# Nanobody substitutions against ribonuclease Z

The target is ribonuclease Z from Flavobacteriia.

Target sequence: MKIDQNSKYTLLYADEENIKVFLEKLNNELDNLEKENIIVTFSDNFKRKKEDFLLFLDIAAHKKELGTSFVLVYKDIDADDYPEDFNIVPTLTEAEDILDMEAMERELGF

Starting nanobody, numbered sequentially: QWQLVESGGGLVQAGGSLRLSCTASGFSVSSLLVGWYRQTAGNEREWVAFISKAGQPVYADSVKGRFTISRDNAKNTVYLQMNSLKPEDTAVYYCATYIFDSTGLYEYWGQGTPVTVSS

The two are predicted to dock like this:
């Protein structure tokens, strides 16, 4: 797992053997990232099944409760395979747009 | 000890219904993401459905509209209601959960409950 931080979010690059190894490392970092918006990207050769991303559902819900954003970026994603309130998008640009939109929604009070 | 036990499997005619149960002991299903999987001989386990901690259900395409996952926290049980069953639904059905703590990721699986759908 590679970590790159900027003023708007922490970018995580998943290059582990599989989704479960990445999740273990992410879970160990969650306390350090409590107040951070998080975008997760994946290596081109990252081994996964489409349902593996559902293992992030509870982390995503927790980040939302903390008033932060959590977005997965995966090329060739079909958003219809996932819950409507689960942020998974095909490009980093779309993930950044979600962060901006959610930050504005928080500022306006819903 | 932490256990998941499946029950409710059996033999059923095509077009029929079954309700599977996954009962937890040693931990609460209300605090966990719980999934159903199925397996036919010689194949990998196939994901069927998840229910999130918040109660959000998600289904594989092959079962959408026919299967319903739900949770009863008072009974510490997750259910899979299977309607409009087809012969291709014949498999051993497993429930599973993932637990994260400071020492690692742990997978817990039940022993499985067999379902046979006859034509």
């Amino acid at each position: 797992m590679k970590i790159d931080q900027n003023s708007k979010y922490t970018l995580l690059y998943a290059d582990e053997e599989n989704i479960k190894v990445f999740l273990e490392k992410l879970n160990n970092e969650l306390d350090n990232l409590e107040k951070e918006n998080i975008i997760v990207t994946f290596s081109d050769n990252f081994k996964r099944k489409k349902e593996d991303f559902l293992l992030f559902l509870d982390i995503a819900a927790h980040k939302k409760e903390l008033g932060t954003s959590f977005v997965l970026v995966y090329k060739d994603i079909d958003a219809d395979d996932y819950p409507e309130d689960f942020n998974i998008v095909p490009t980093l640009t779309e993930a950044e747009d979600i962060l901006d939109m959610e930050a504005m929604e928080r500022e306006l009070g819903f | 000890q932490w256990q998941l036990v499946e029950s409710g499997g059996g033999l059923v005619q095509a077009g029929g219904s079954l309700r599977l149960s996954c009962t937890a002991s040693g931990f609460s299903v209300s605090s966990l993401l719980v999934g159903w999987y199925r397996q036919t001989a010689g194949n990998e386990r196939e994901w069927v459905a998840f229910i999130s901690k918040a109660g959000q259900p998600v289904y594989a395409d092959s079962v959408k509209g026919r299967f319903t996952i739900s949770r009863d926290n008072a009974k510490n049980t997750v259910y899979l209601q299977m309607n409009s069953l087809k012969p291709e639904d014949t498999a051993v059905y497993y429930c599973a959960t993932y637990i994260f703590d400071s020492t690692g990721l742990y997978e817990y699986w039940g022993q499985g409950t067999p379902v046979t759908v006859s034509s």

Every structure and outcome here is computed rather than measured, reflecting how a structure prediction model rates the interface.

## F50W

What happens when tryptophan replaces F50 in the nanobody's CDR2?

Prediction: F50W is strongly disfavored by the calculation. F50 rests against target L54, whereas the variant cannot be placed reliably on the target. The double ring may be too bulky here. The starting design remains the current lead.

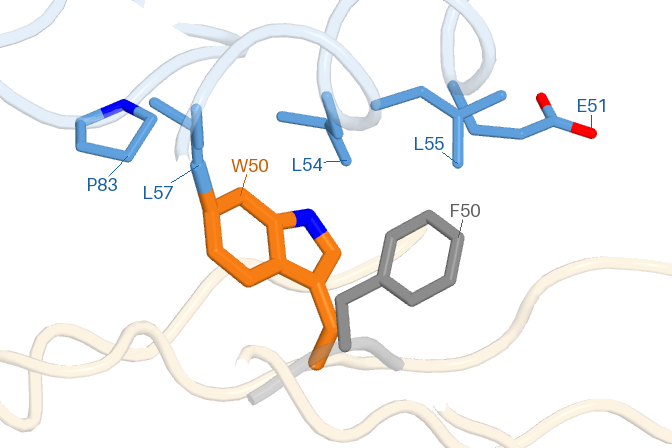
F50W near target E51, L54, L55, L57 and P83, with the old side chain gray, the new one orange and target residues blue. In every panel, a dashed line is a polar contact in that particular model; the description keeps to bonds found in a majority of the models.

## V34M/F50Y

How does tyrosine at 50 fare alongside methionine at 34 in CDR1?

Prediction: V34M/F50Y ranks higher and becomes the current lead. Y50 keeps the contact with target L54 and also reaches L55, while neither residue at 34 steadily touches the target. Wider coverage of these leucines could explain the gain, but the two substitutions are not tested separately.

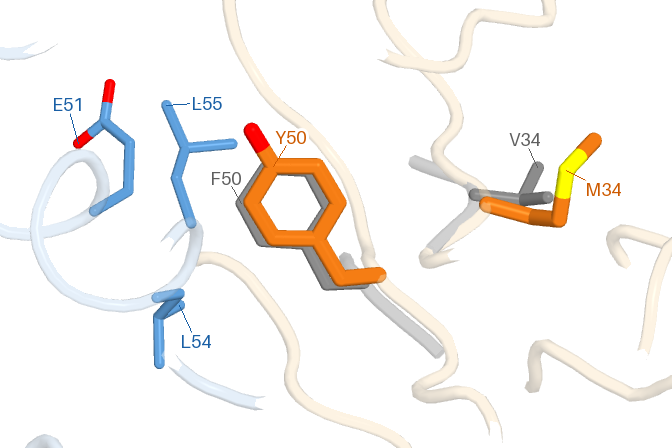
V34M/F50Y with target E51, L54 and L55.

## K53Y

What does exchanging a CDR2 lysine for tyrosine do?

Prediction: K53Y is predicted to be neutral and is not kept. Both residues lie against target D58 and hydrogen-bond to it through the backbone, a bond that needs no particular side chain. Tyrosine adds packing with target A61 and a hydrogen bond to E65, without evident benefit.

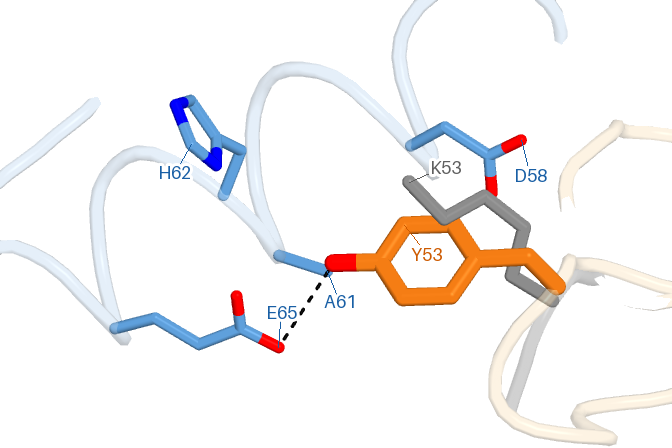
K53Y with target D58, A61, H62 and E65.

## T103N

Does it matter which small polar residue occupies 103 in CDR3?

Prediction: T103N leaves the ranking about the same, so T103 stays. Threonine and asparagine each only graze target E24, which probably leaves little to gain or lose.

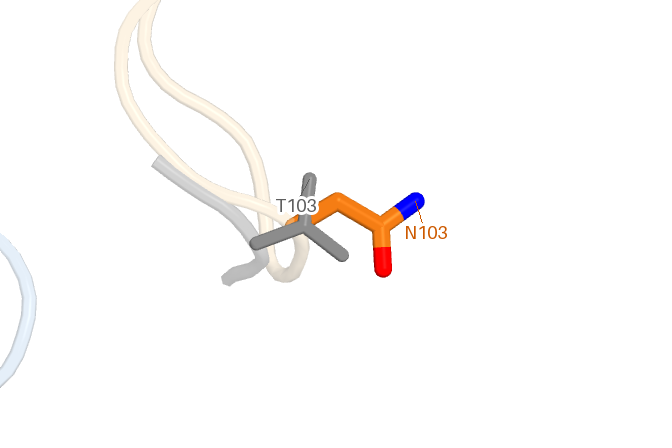
T103N, with no target residue close enough to draw.

## P57T

What follows when threonine replaces the proline in CDR2?

Prediction: P57T is predicted to strengthen binding and joins the current lead. Neither residue makes a consistent target contact, but nanobody S52 now packs against target L57. Proline restricts the backbone, so replacing it may let the loop settle more snugly.

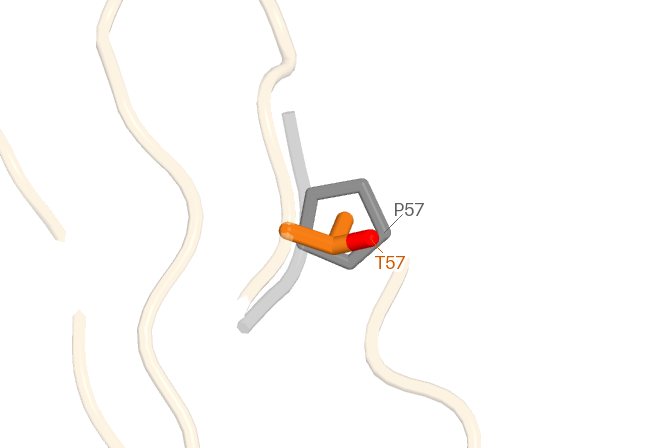
P57T, with no target residue in drawing range.

## D101I

How does a hydrophobic residue compare with aspartate at 101 in CDR3?

Prediction: D101I is expected to make little difference and is set aside. Aspartate brushes target N28, and isoleucine brushes target N27. Neither side chain seems engaged enough for its chemistry to matter.

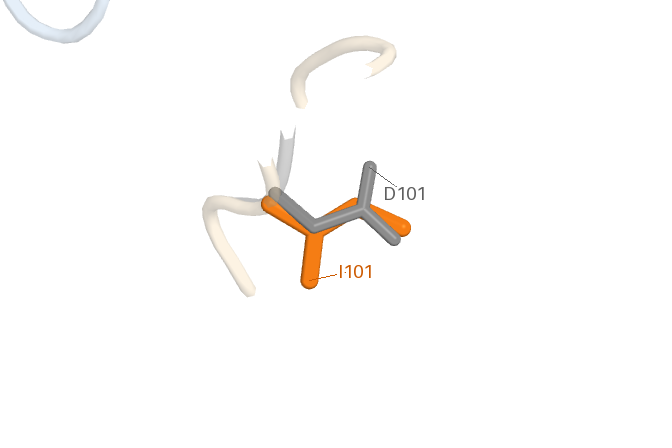
D101I, with no target residue near enough to show.

## Y50H

What is the effect of histidine at CDR2 position 50?

Prediction: Y50H ranks far lower than the current lead. Y50 covers target L54 and L55, but histidine yields no dependable model of the complex. Its smaller, more polar ring probably suits the leucines poorly. Together with F50W, this suggests a preference for a single six-membered ring, and Y50 stays.

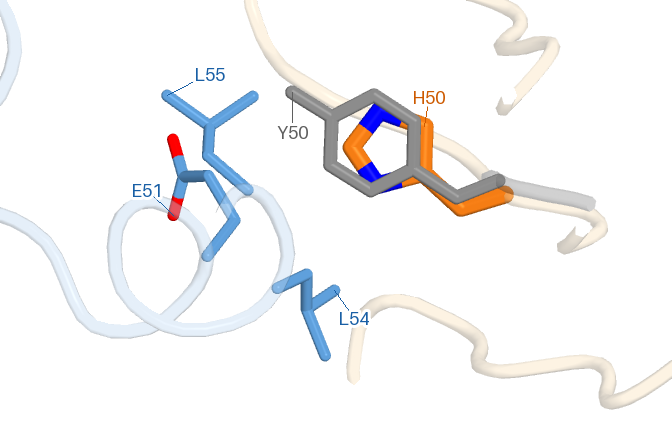
Y50H with target E51, L54 and L55.

## L33F

How does an aromatic ring fare at 33 in CDR1?

Prediction: L33F is predicted to be highly deleterious and is dropped. L33 packs against target L55 and makes a backbone hydrogen bond to D58. Phenylalanine touches target L54, L55 and D58 but lacks that bond, perhaps because its bulk displaces the backbone.

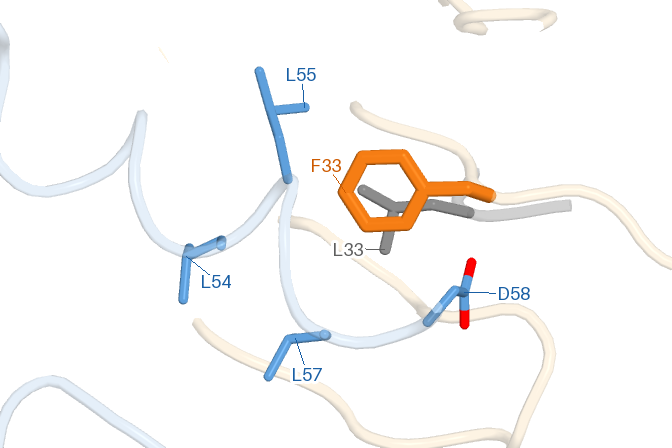
L33F with target L54, L55, L57 and D58.

## S52M

What if methionine takes the place of S52 in CDR2?

Prediction: The calculation heavily disfavors S52M, so serine stays. S52 sits against target L57, while the variant has no convincing docked arrangement. Although methionine generally pairs well with leucine, there may be too little room for it here.

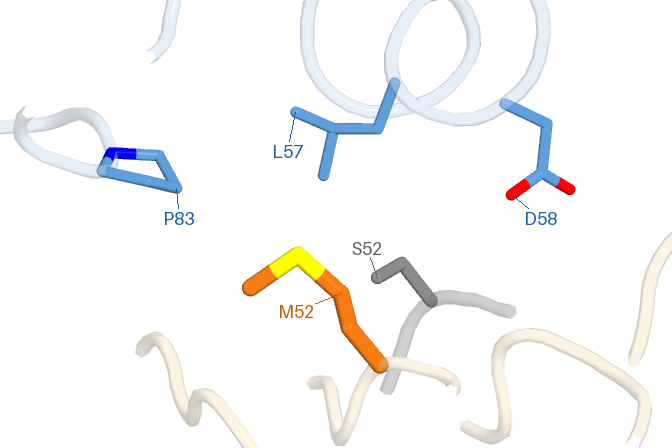
S52M with target L57, D58 and P83.

## L33S/S52G

What comes of shrinking nanobody residues 33 and 52 together?

Prediction: L33S/S52G is expected to hurt considerably, and neither substitution is kept. S33 hydrogen-bonds to target D58 but gives up the packing with L55. G52 loses target L57 and only skims D58.

Elsewhere, nanobody Y50 trades target L55 for L57 and hydrogen-bonds to the L54 backbone. Nanobody D101 gains a backbone hydrogen bond to target N27, while nanobody Y98 loses its bond to target K20. Lost hydrophobic packing may outweigh the new bonds, though neither substitution can be singled out.

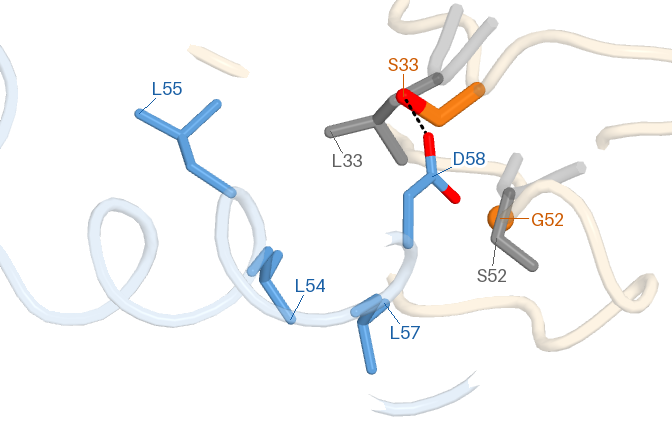
L33S/S52G with target L54, L55, L57 and D58.

## V58N

How does a polar amide compare with valine at 58 in CDR2?

Prediction: V58N is predicted to weaken binding sharply and is discarded. Valine nestles against target L54 and P83, whereas asparagine leaves the nanobody's placement uncertain. Those nonpolar side chains offer an amide no hydrogen-bond partners, a likely reason for the drop.

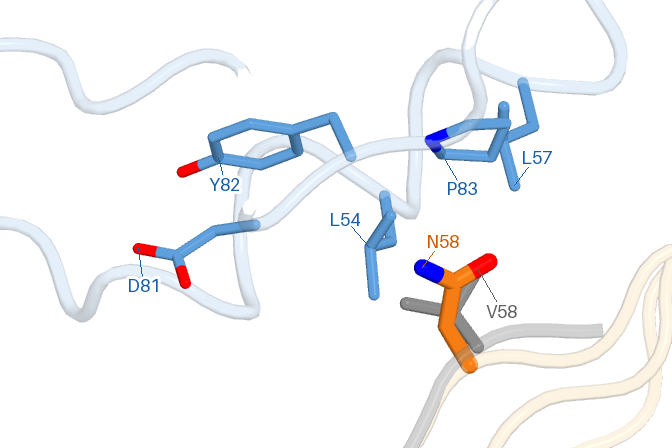
V58N with target L54, L57, D81, Y82 and P83.

## V58L

What about leucine at the same position?

Prediction: V58L also ranks far below the current lead, so valine stays. The fit against target L54 and P83 gives way to a complex that cannot be modelled with confidence. Hydrophobicity alone appears insufficient: leucine is longer and branches farther from the backbone.

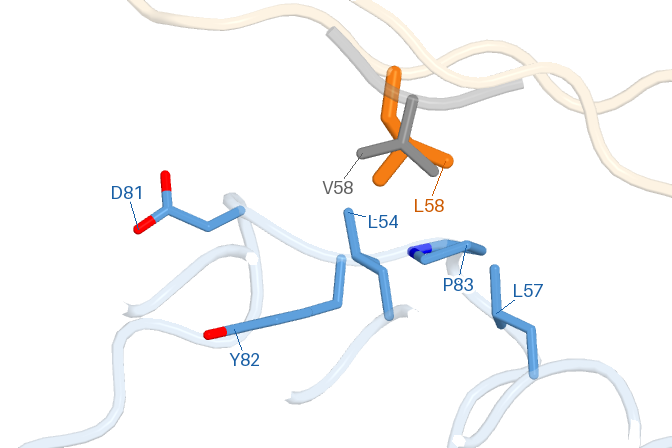
V58L with target L54, L57, D81, Y82 and P83.

## F100N

What does asparagine do in place of F100 in CDR3?

Prediction: F100N is strongly disfavored and is not adopted. The ring spans target L23, E24 and N27, while asparagine reaches only N27. Nanobody S52 also loses contact with target L57. The amide probably covers too little of the helix.

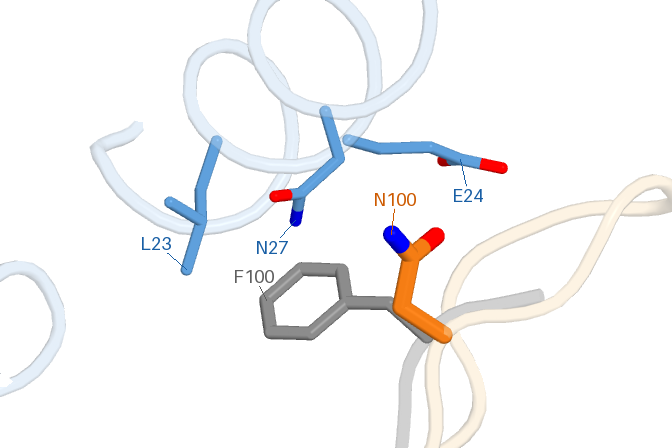
F100N with target L23, E24 and N27.

## V58T

How does threonine fare at CDR2 position 58?

Prediction: V58T is expected to hurt, though less than V58N or V58L, and V58 is retained. Threonine shares valine's shape and preserves the contacts with target L54 and P83. The cost plausibly comes from replacing a methyl group with a hydroxyl beside nonpolar surface.

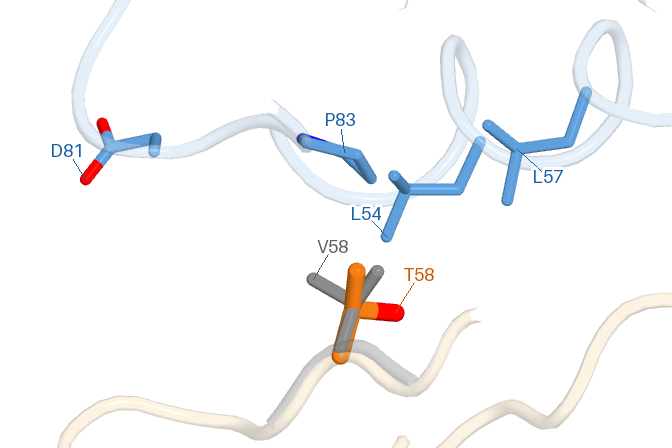
V58T with target L54, L57, D81 and P83.

## F100S

What happens with serine at CDR3 position 100?

Prediction: F100S is predicted to weaken binding greatly, so F100 stays. Like asparagine, serine keeps target N27 but loses L23 and E24. This time the nanobody S52 contact is not lost, which points to the missing ring as the shared problem.

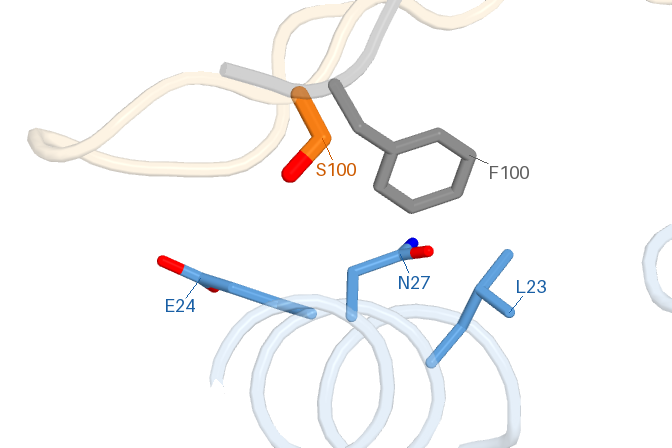
F100S with target L23, E24 and N27.

## Y98R

How does arginine compare with tyrosine at 98 in CDR3?

Prediction: Y98R ranks much lower and is left behind. Y98 hydrogen-bonds to target K20 and lies against both K20 and L55. With arginine, no trustworthy binding geometry emerges. Losing the ring and bringing a positive charge near a lysine could both contribute.

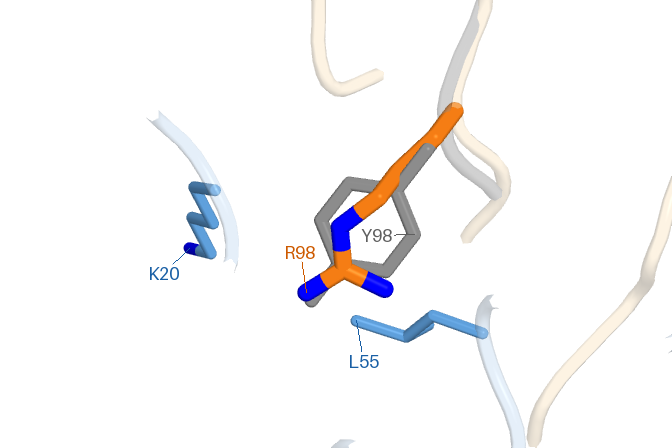
Y98R with target K20 and L55.

## L32G

What is the effect of removing the side chain at 32 in CDR1?

Prediction: L32G is favored by the calculation and enters the current lead. Both residues make only glancing contact with target D58, and the changes appear in CDR3. Nanobody F100 reaches target I59, and nanobody D101 and G104 gain backbone hydrogen bonds to target N27. Nanobody L105 loses its backbone bond to target E24. Glycine may give the neighboring loop room to shift.

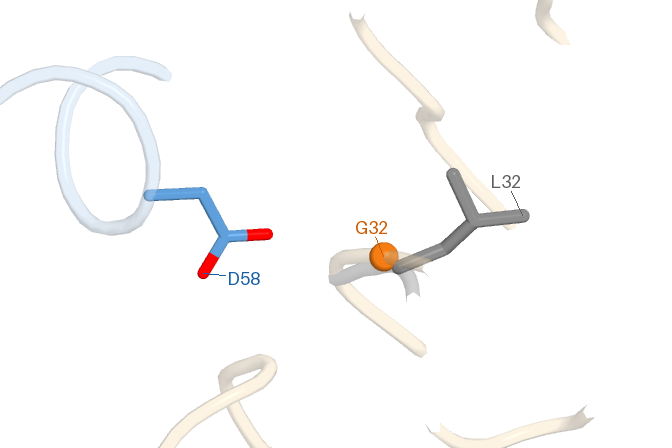
L32G with target D58.

## L32G/V34M/F50Y/P57T

The best design overall carries these four substitutions. It ranks far higher than the start, and its interface is predicted with confidence.

Final sequence: QWQLVESGGGLVQAGGSLRLSCTASGFSVSSGLMGWYRQTAGNEREWVAYISKAGQTVYADSVKGRFTISRDNAKNTVYLQMNSLKPEDTAVYYCATYIFDSTGLYEYWGQGTPVTVSS

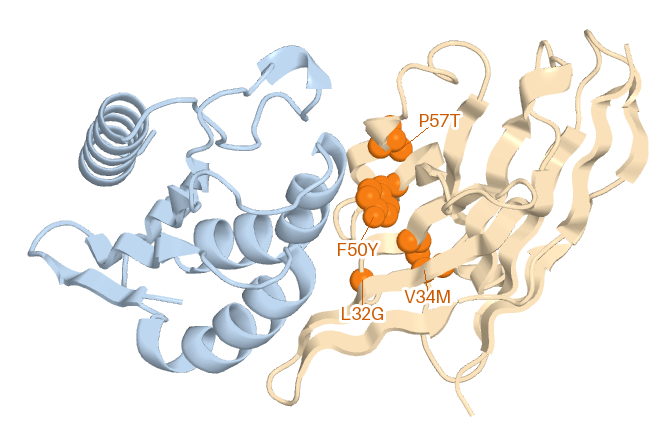
The final complex, with the target pale blue, the nanobody pale orange and side chains that differ from the start as orange spheres.

## What this target wants from a binder

The predictions favor closely fitted side chains over target L54, L55, L57 and P83. On the nanobody, that means leucine at 33, tyrosine or phenylalanine at 50, a small serine at 52 and a compact, nonpolar valine at 58. In CDR3 they favor aromatic rings: Y98 against target K20 and L55, and F100 against target L23, N27 and I59.

Polar contacts complete the modelled interface, including backbone hydrogen bonds to target D58 and N27. Nanobody E44, D61 and E107 form salt bridges with target K49, K50 and K20, respectively, though no variant tests them.

The calculation is indifferent to the substitutions tried at nanobody 53, 101 and 103, and prefers glycine at 32 and threonine at 57, probably through effects on loop position. It argues against extra bulk at 33, 52 or 58, tryptophan or histidine at 50, polar residues at 58, small polar residues at 100 and arginine at 98.